# Designing a minibinder against CutA

The target is the divalent-cation tolerance protein CutA from Archaeoglobus fulgidus.

Target sequence: MHNFIYITAPSLEEAERIAKRLLEKKLAACVNIFPIKSFFWWEGKIEAATEFAMIVKTRSEKFAEVRDEVKAMHSYTTPCICAIPIERGLKEFLDWIDETVE

Starting minibinder: GKYIIRIRARRKGDKVYAMRSVIDPETGEVLSASRAKGSVEEVVKSLRKAYDYLPDRFKDKEKYAEALEKVVNALEAGAEMVEAEAELEVVEQ

Predicted structure:
Amino acid sequence: MHNFIYITAPSLEEAERIAKRLLEKKLAACVNIFPIKSFFWWEGKIEAATEFAMIVKTRSEKFAEVRDEVKAMHSYTTPCICAIPIERGLKEFLDWIDETVE
Amino acid sequence: GKYIIRIRARRKGDKVYAMRSVIDPETGEVLSASRAKGSVEEVVKSLRKAYDYLPDRFKDKEKYAEALEKVVNALEAGAEMVEAEAELEVVEQ
């Protein structure tokens, strides 16, 4: 089974550090990073800021390890770290994830 | 270019809320907003990570370090609210 893990970070540099750590530990096969505009509740008001979203491509059983690595590195106290199941994918792509992730 | 680093923190009950923002002063755009909520210790740790992670293109982080320590000292002393700012230069590359 395979997941995307959706993560947001406050800067490209932080997202890149997290992505590199996950790849170095073979917890992810690939990480996409892209800028997003976020609107969020903070102390009773709606705030806005640029963030960087991350899509981590990995095996489903790696969620806990990914969560723990990301939480340890992340500058937020409560970061977004959510698993999104891959219901279907190109077989060769999913096989590649299995071969790459340890 | 020049950017504003703003750290704003407030106590609410037994929790501290803090946000470190990177702001383009010409447009008002918030380019980054690191957020922390928790004990003083948890919030200070988060604010220090945000400082440590600031991209290298920002120069002369001494003013930011001073602003950070002002906030940390105030929070550890029990202040109900503190705000500090620093202006940093950015080098394009």

All structures and binding effects described here come from computation rather than measurement.

Candidate 1. What do Y53Q, in the binder's first helix, and R57K, in the following loop, do together? Result: Computed binding goes down sharply, and the parent sequence stays. Binder Tyr53 had rested against target Glu14, Arg17, Met73 and Ser75 and hydrogen-bonded to the Met73 backbone, while binder Arg57 formed a salt bridge with target Glu13. The new complex cannot be modelled reliably. Losing the ring is a plausible cause, but the two substitutions cannot be separated.

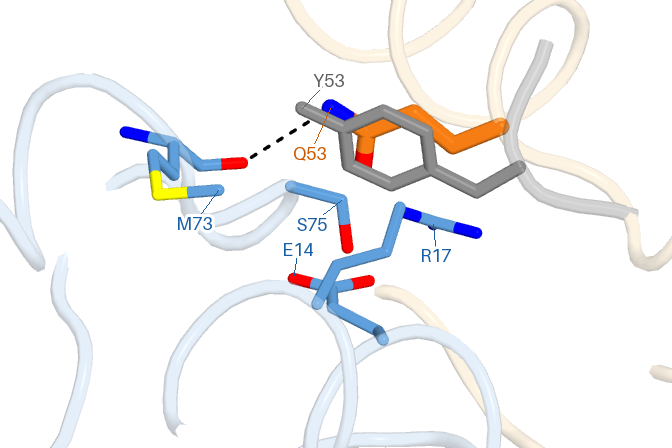
Y53Q, with the old side chain in gray, the new one in orange, and target Glu14, Arg17, Met73 and Ser75 in blue. Only one of the repeated predictions is pictured each time, with dashes for its possible hydrogen bonds; the text goes by what most predictions agree on, which may be fewer bonds.

Candidate 2. How does S32L fare in the binder's third strand? Result: It is predicted to bind worse and is dropped. Binder Ser32 had hydrogen-bonded to the backbone of target Pro10. Leucine is bulkier and has no hydroxyl, which may explain why no convincing bound arrangement emerges.

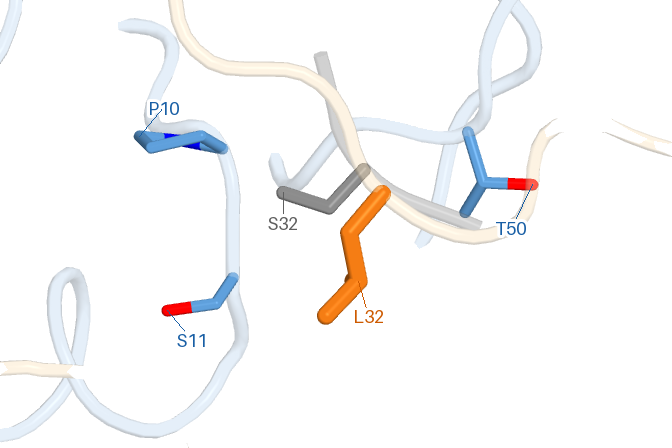
S32L beside target Pro10, Ser11 and Thr50.

Candidate 3. What happens with K37Q in the third strand and D52G in the first helix? Result: Computed binding goes up, and this becomes the parent sequence. Binder Gln37 keeps lysine's backbone hydrogen bond to target Thr77. Binder Asp52 had no steady partner, whereas the Gly52 backbone bonds to target Arg17. Elsewhere, binder Ser34 gains contacts with target Pro10 and Ser75, while binder Val30 loses target Ala49 and Thr50. The binder may be settling differently, though neither substitution can take sole credit.

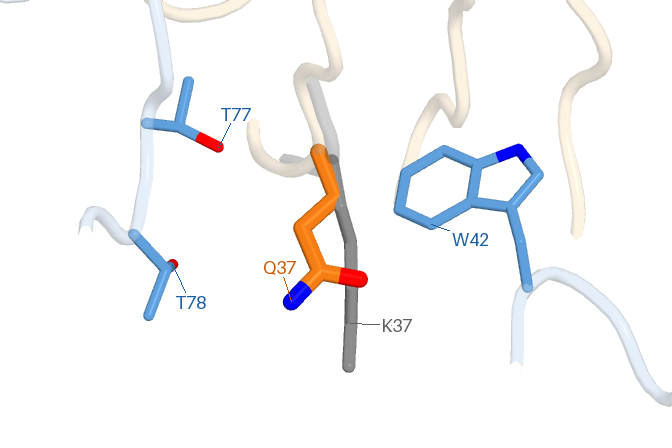
K37Q beside target Trp42, Thr77 and Thr78.

Candidate 4. What does Y53F do in the first helix? Result: The candidate is predicted to bind worse, so tyrosine stays. Binder Phe53 still lies against target Glu14 and Arg17, adding contact with Met73 and a backbone bond to Arg17. Without the hydroxyl, however, the hydrogen bond to the Met73 backbone disappears, a likely cost. The backbone bond between binder Arg35 and target Thr77 also goes.

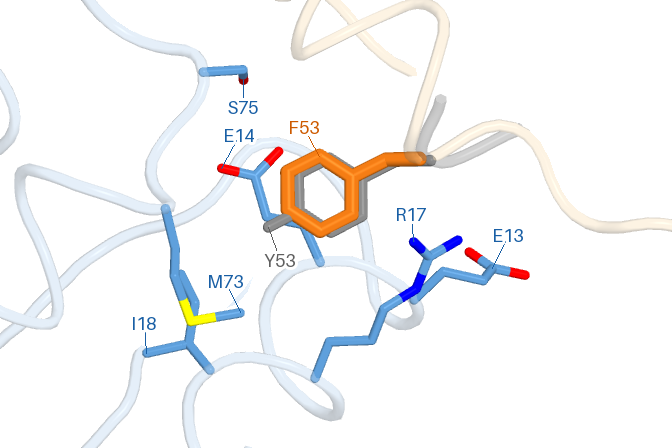
Y53F among target Glu13, Glu14, Arg17, Ile18, Met73 and Ser75.

Candidate 5. What about the third-strand neighbors S34N and R35I? Result: Computed binding is essentially unchanged, and neither is kept. Binder Asn34 retains serine's contacts with target Pro10 and Ser75 and adds Tyr76. Binder Arg35 had touched target Phe40, Trp42 and Tyr76, paired with Glu51, and hydrogen-bonded to Tyr76 and Thr77; isoleucine keeps only Trp42. Gains at position 34, plus a new backbone bond from binder Ala33 to target Tyr76, may offset those losses.

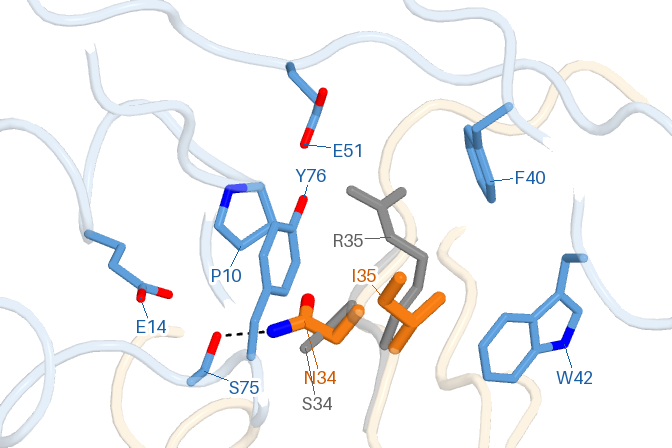
S34N and R35I with target Pro10, Phe40, Trp42, Glu51, Ser75 and Tyr76.

Candidate 6. How do Q37S in the third strand and Y53V in the first helix combine? Result: Predicted binding is far worse, and both are discarded. Binder Gln37 had held target Thr77 through its backbone, which serine could also supply. Valine, though, lacks the reach and hydroxyl that binder Tyr53 offered target Glu14, Arg17 and Met73. That makes Y53V the likelier culprit, but it is not tested alone and the new complex has no trustworthy structure.

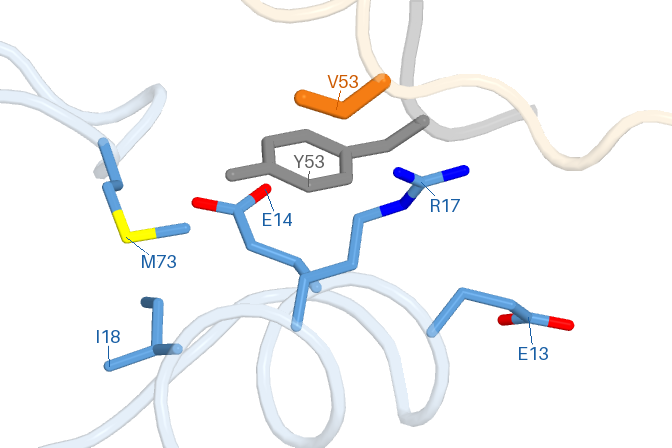
Y53V near target Glu13, Glu14, Arg17, Ile18 and Met73.

Candidate 7. What follows from R10T in the first strand? Result: Computed binding holds level, leaving the parent sequence in place. The salt bridge from binder Arg10 to target Glu43 becomes a threonine hydrogen bond. Binder Arg8 now pairs with Glu43, perhaps covering for the missing charge.

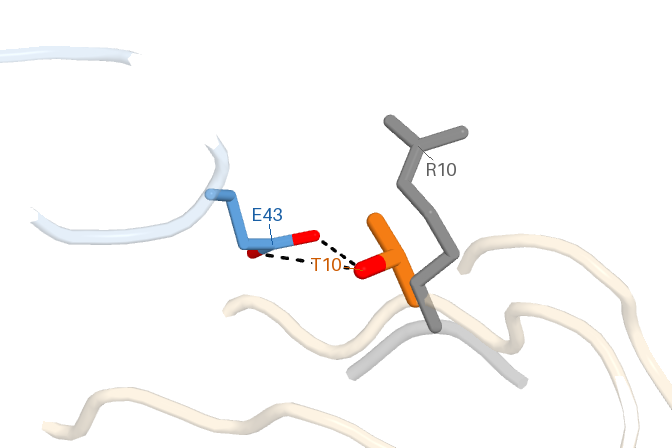
R10T beside target Glu43.

Candidate 8. What comes of A18F in the second strand with S46T in the first helix? Result: Computed binding goes down steeply, and the pair is dropped. Binder Ala18 had only grazed target Trp42, and binder Ser46 had hydrogen-bonded to the backbone of target Ser75. Both substitutions add bulk, so crowding is possible, but the binder's placement is now too uncertain to tell.

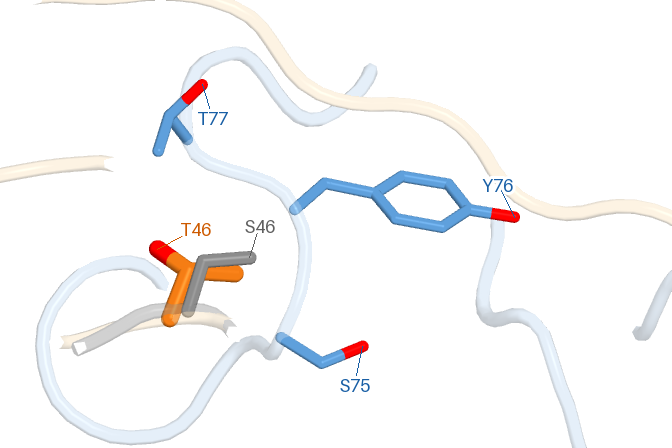
S46T near target Ser75, Tyr76 and Thr77.

Candidate 9. How does the third strand take S34I? Result: This candidate is predicted to bind better and becomes the parent sequence. Binder Ser34 had touched target Pro10 and hydrogen-bonded to Ser75. Isoleucine gives up that bond and nestles against Pro10, Ser75 and Tyr76. A larger nonpolar side chain probably suits the proline and tyrosine rings well enough to outweigh the loss.

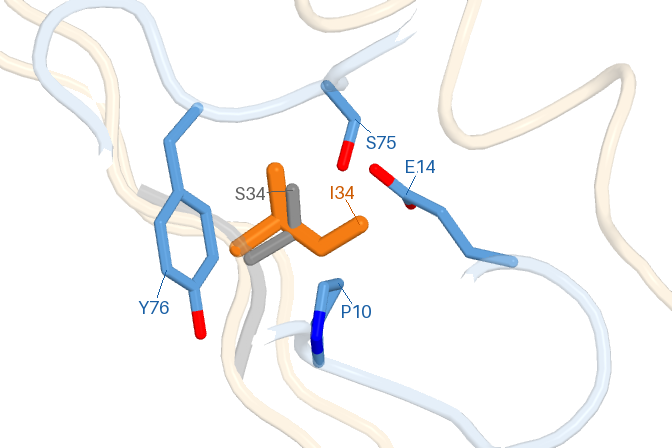
S34I among target Pro10, Glu14, Ser75 and Tyr76.

Candidate 10. What does Y53F do with binder Ile34 in place? Result: Computed binding goes down again, and tyrosine is retained. The phenylalanine ring contacts target Glu14, Arg17 and Met73 but cannot hydrogen-bond to the Met73 backbone. Seeing this in two backgrounds strengthens the inference that the hydroxyl matters.

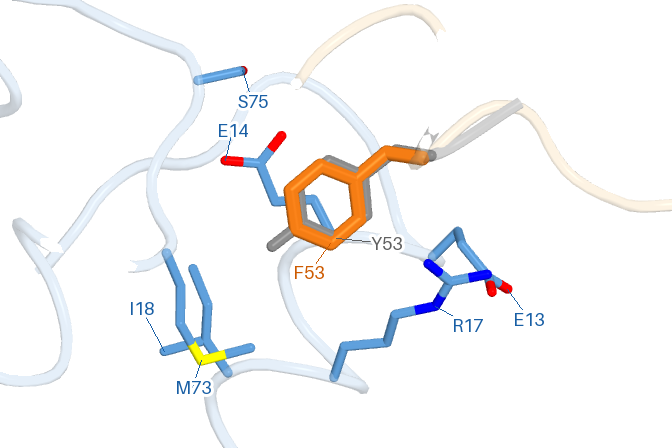
Y53F with target Glu13, Glu14, Arg17, Ile18, Met73 and Ser75.

Candidate 11. What is the effect of V44I in the first helix and K61R in the second? Result: Predicted binding stays about the same, so neither is carried forward. Both substitutions are conservative, and neither position steadily touches the target before or after.

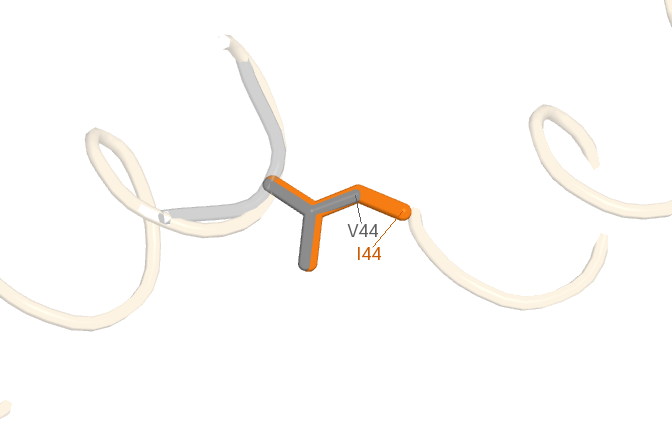
V44I, with no target residue close enough to draw.

Candidate 12. What does Y17K do in the second strand? Result: Computed binding goes up slightly, and the substitution joins the parent sequence. Like the tyrosine, binder Lys17 lies against target Trp42 and Glu43, but it also forms a salt bridge with Glu43. Its carbon chain seems to stand in for the ring, while its charge may supply the small gain.

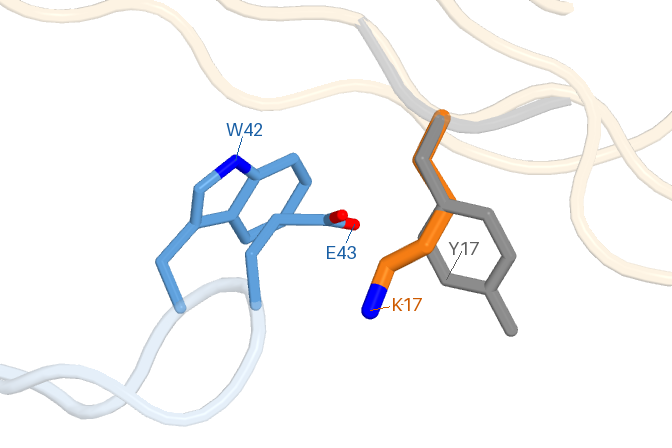
Y17K beside target Trp42 and Glu43.

Candidate 13. How does V30T fare in the loop before the third strand? Result: There is no real change in computed binding, and valine stays. Either residue touches target Ala49 and makes a backbone-to-backbone hydrogen bond with Thr50. Their similar shapes probably make them interchangeable here.

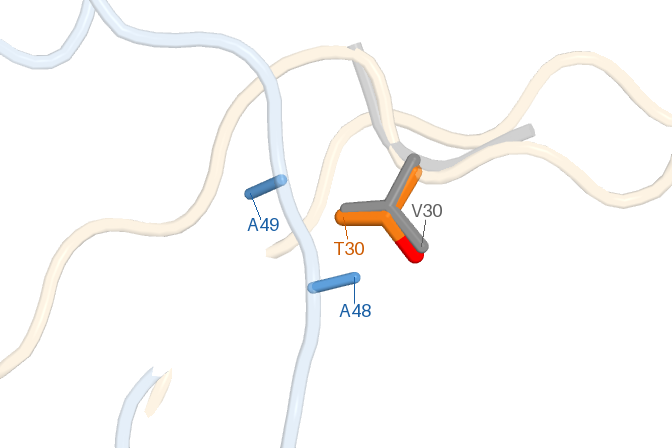
V30T beside target Ala48 and Ala49.

Candidate 14. What happens with Y3E in the first strand? Result: It is predicted to bind about as well as the parent sequence and is not adopted. Neither residue has a steady target contact. New hydrogen bonds from binder Ala33 and Gln93 to target Tyr76 and Glu13, respectively, bring no evident benefit.

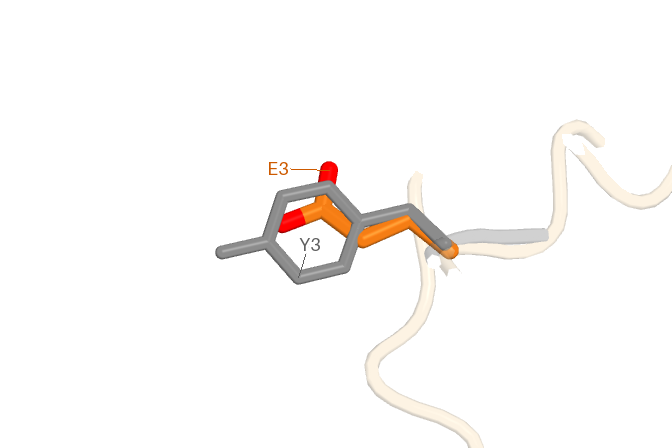
Y3E, with no target residue near enough to show.

The best design overall is candidate 12, carrying Y17K, S34I, K37Q and D52G. It is predicted to bind far better than the starting design, with moderate confidence in the modelled interface.

Final sequence: GKYIIRIRARRKGDKVKAMRSVIDPETGEVLSAIRAQGSVEEVVKSLRKAYGYLPDRFKDKEKYAEALEKVVNALEAGAEMVEAEAELEVVEQ

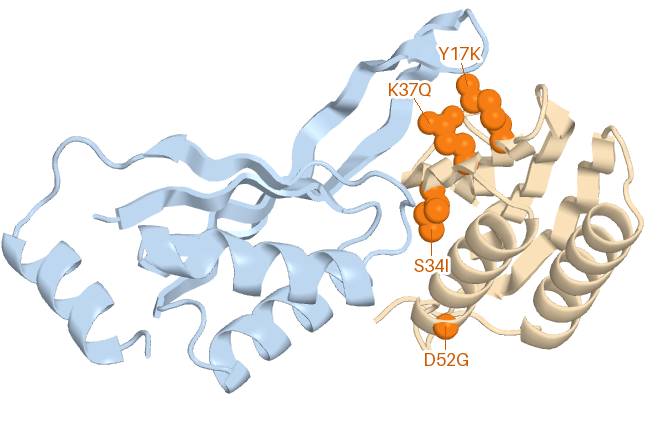
The final complex, with the target in pale blue, the binder in pale orange and side chains that differ from the start as orange spheres.

Against CutA, the predictions favor tyrosine at binder position 53, with its ring against target Glu14 and Arg17 and its hydroxyl available to the Met73 backbone. They also favor nonpolar isoleucine at 34, against target Pro10 and Tyr76, the combination of binder Gln37 and Gly52, and, more mildly, lysine at 17 beside target Glu43. Binder Met19 and Arg35 cover target Phe40 and Trp42 with long side chains, although isoleucine at 35 is tolerated alongside S34N.

The predictions argue against replacing binder Tyr53, even with phenylalanine, or trading the small, hydrogen-bonding Ser32 for leucine. They also disfavor enlarging binder Ala18 and Ser46 together.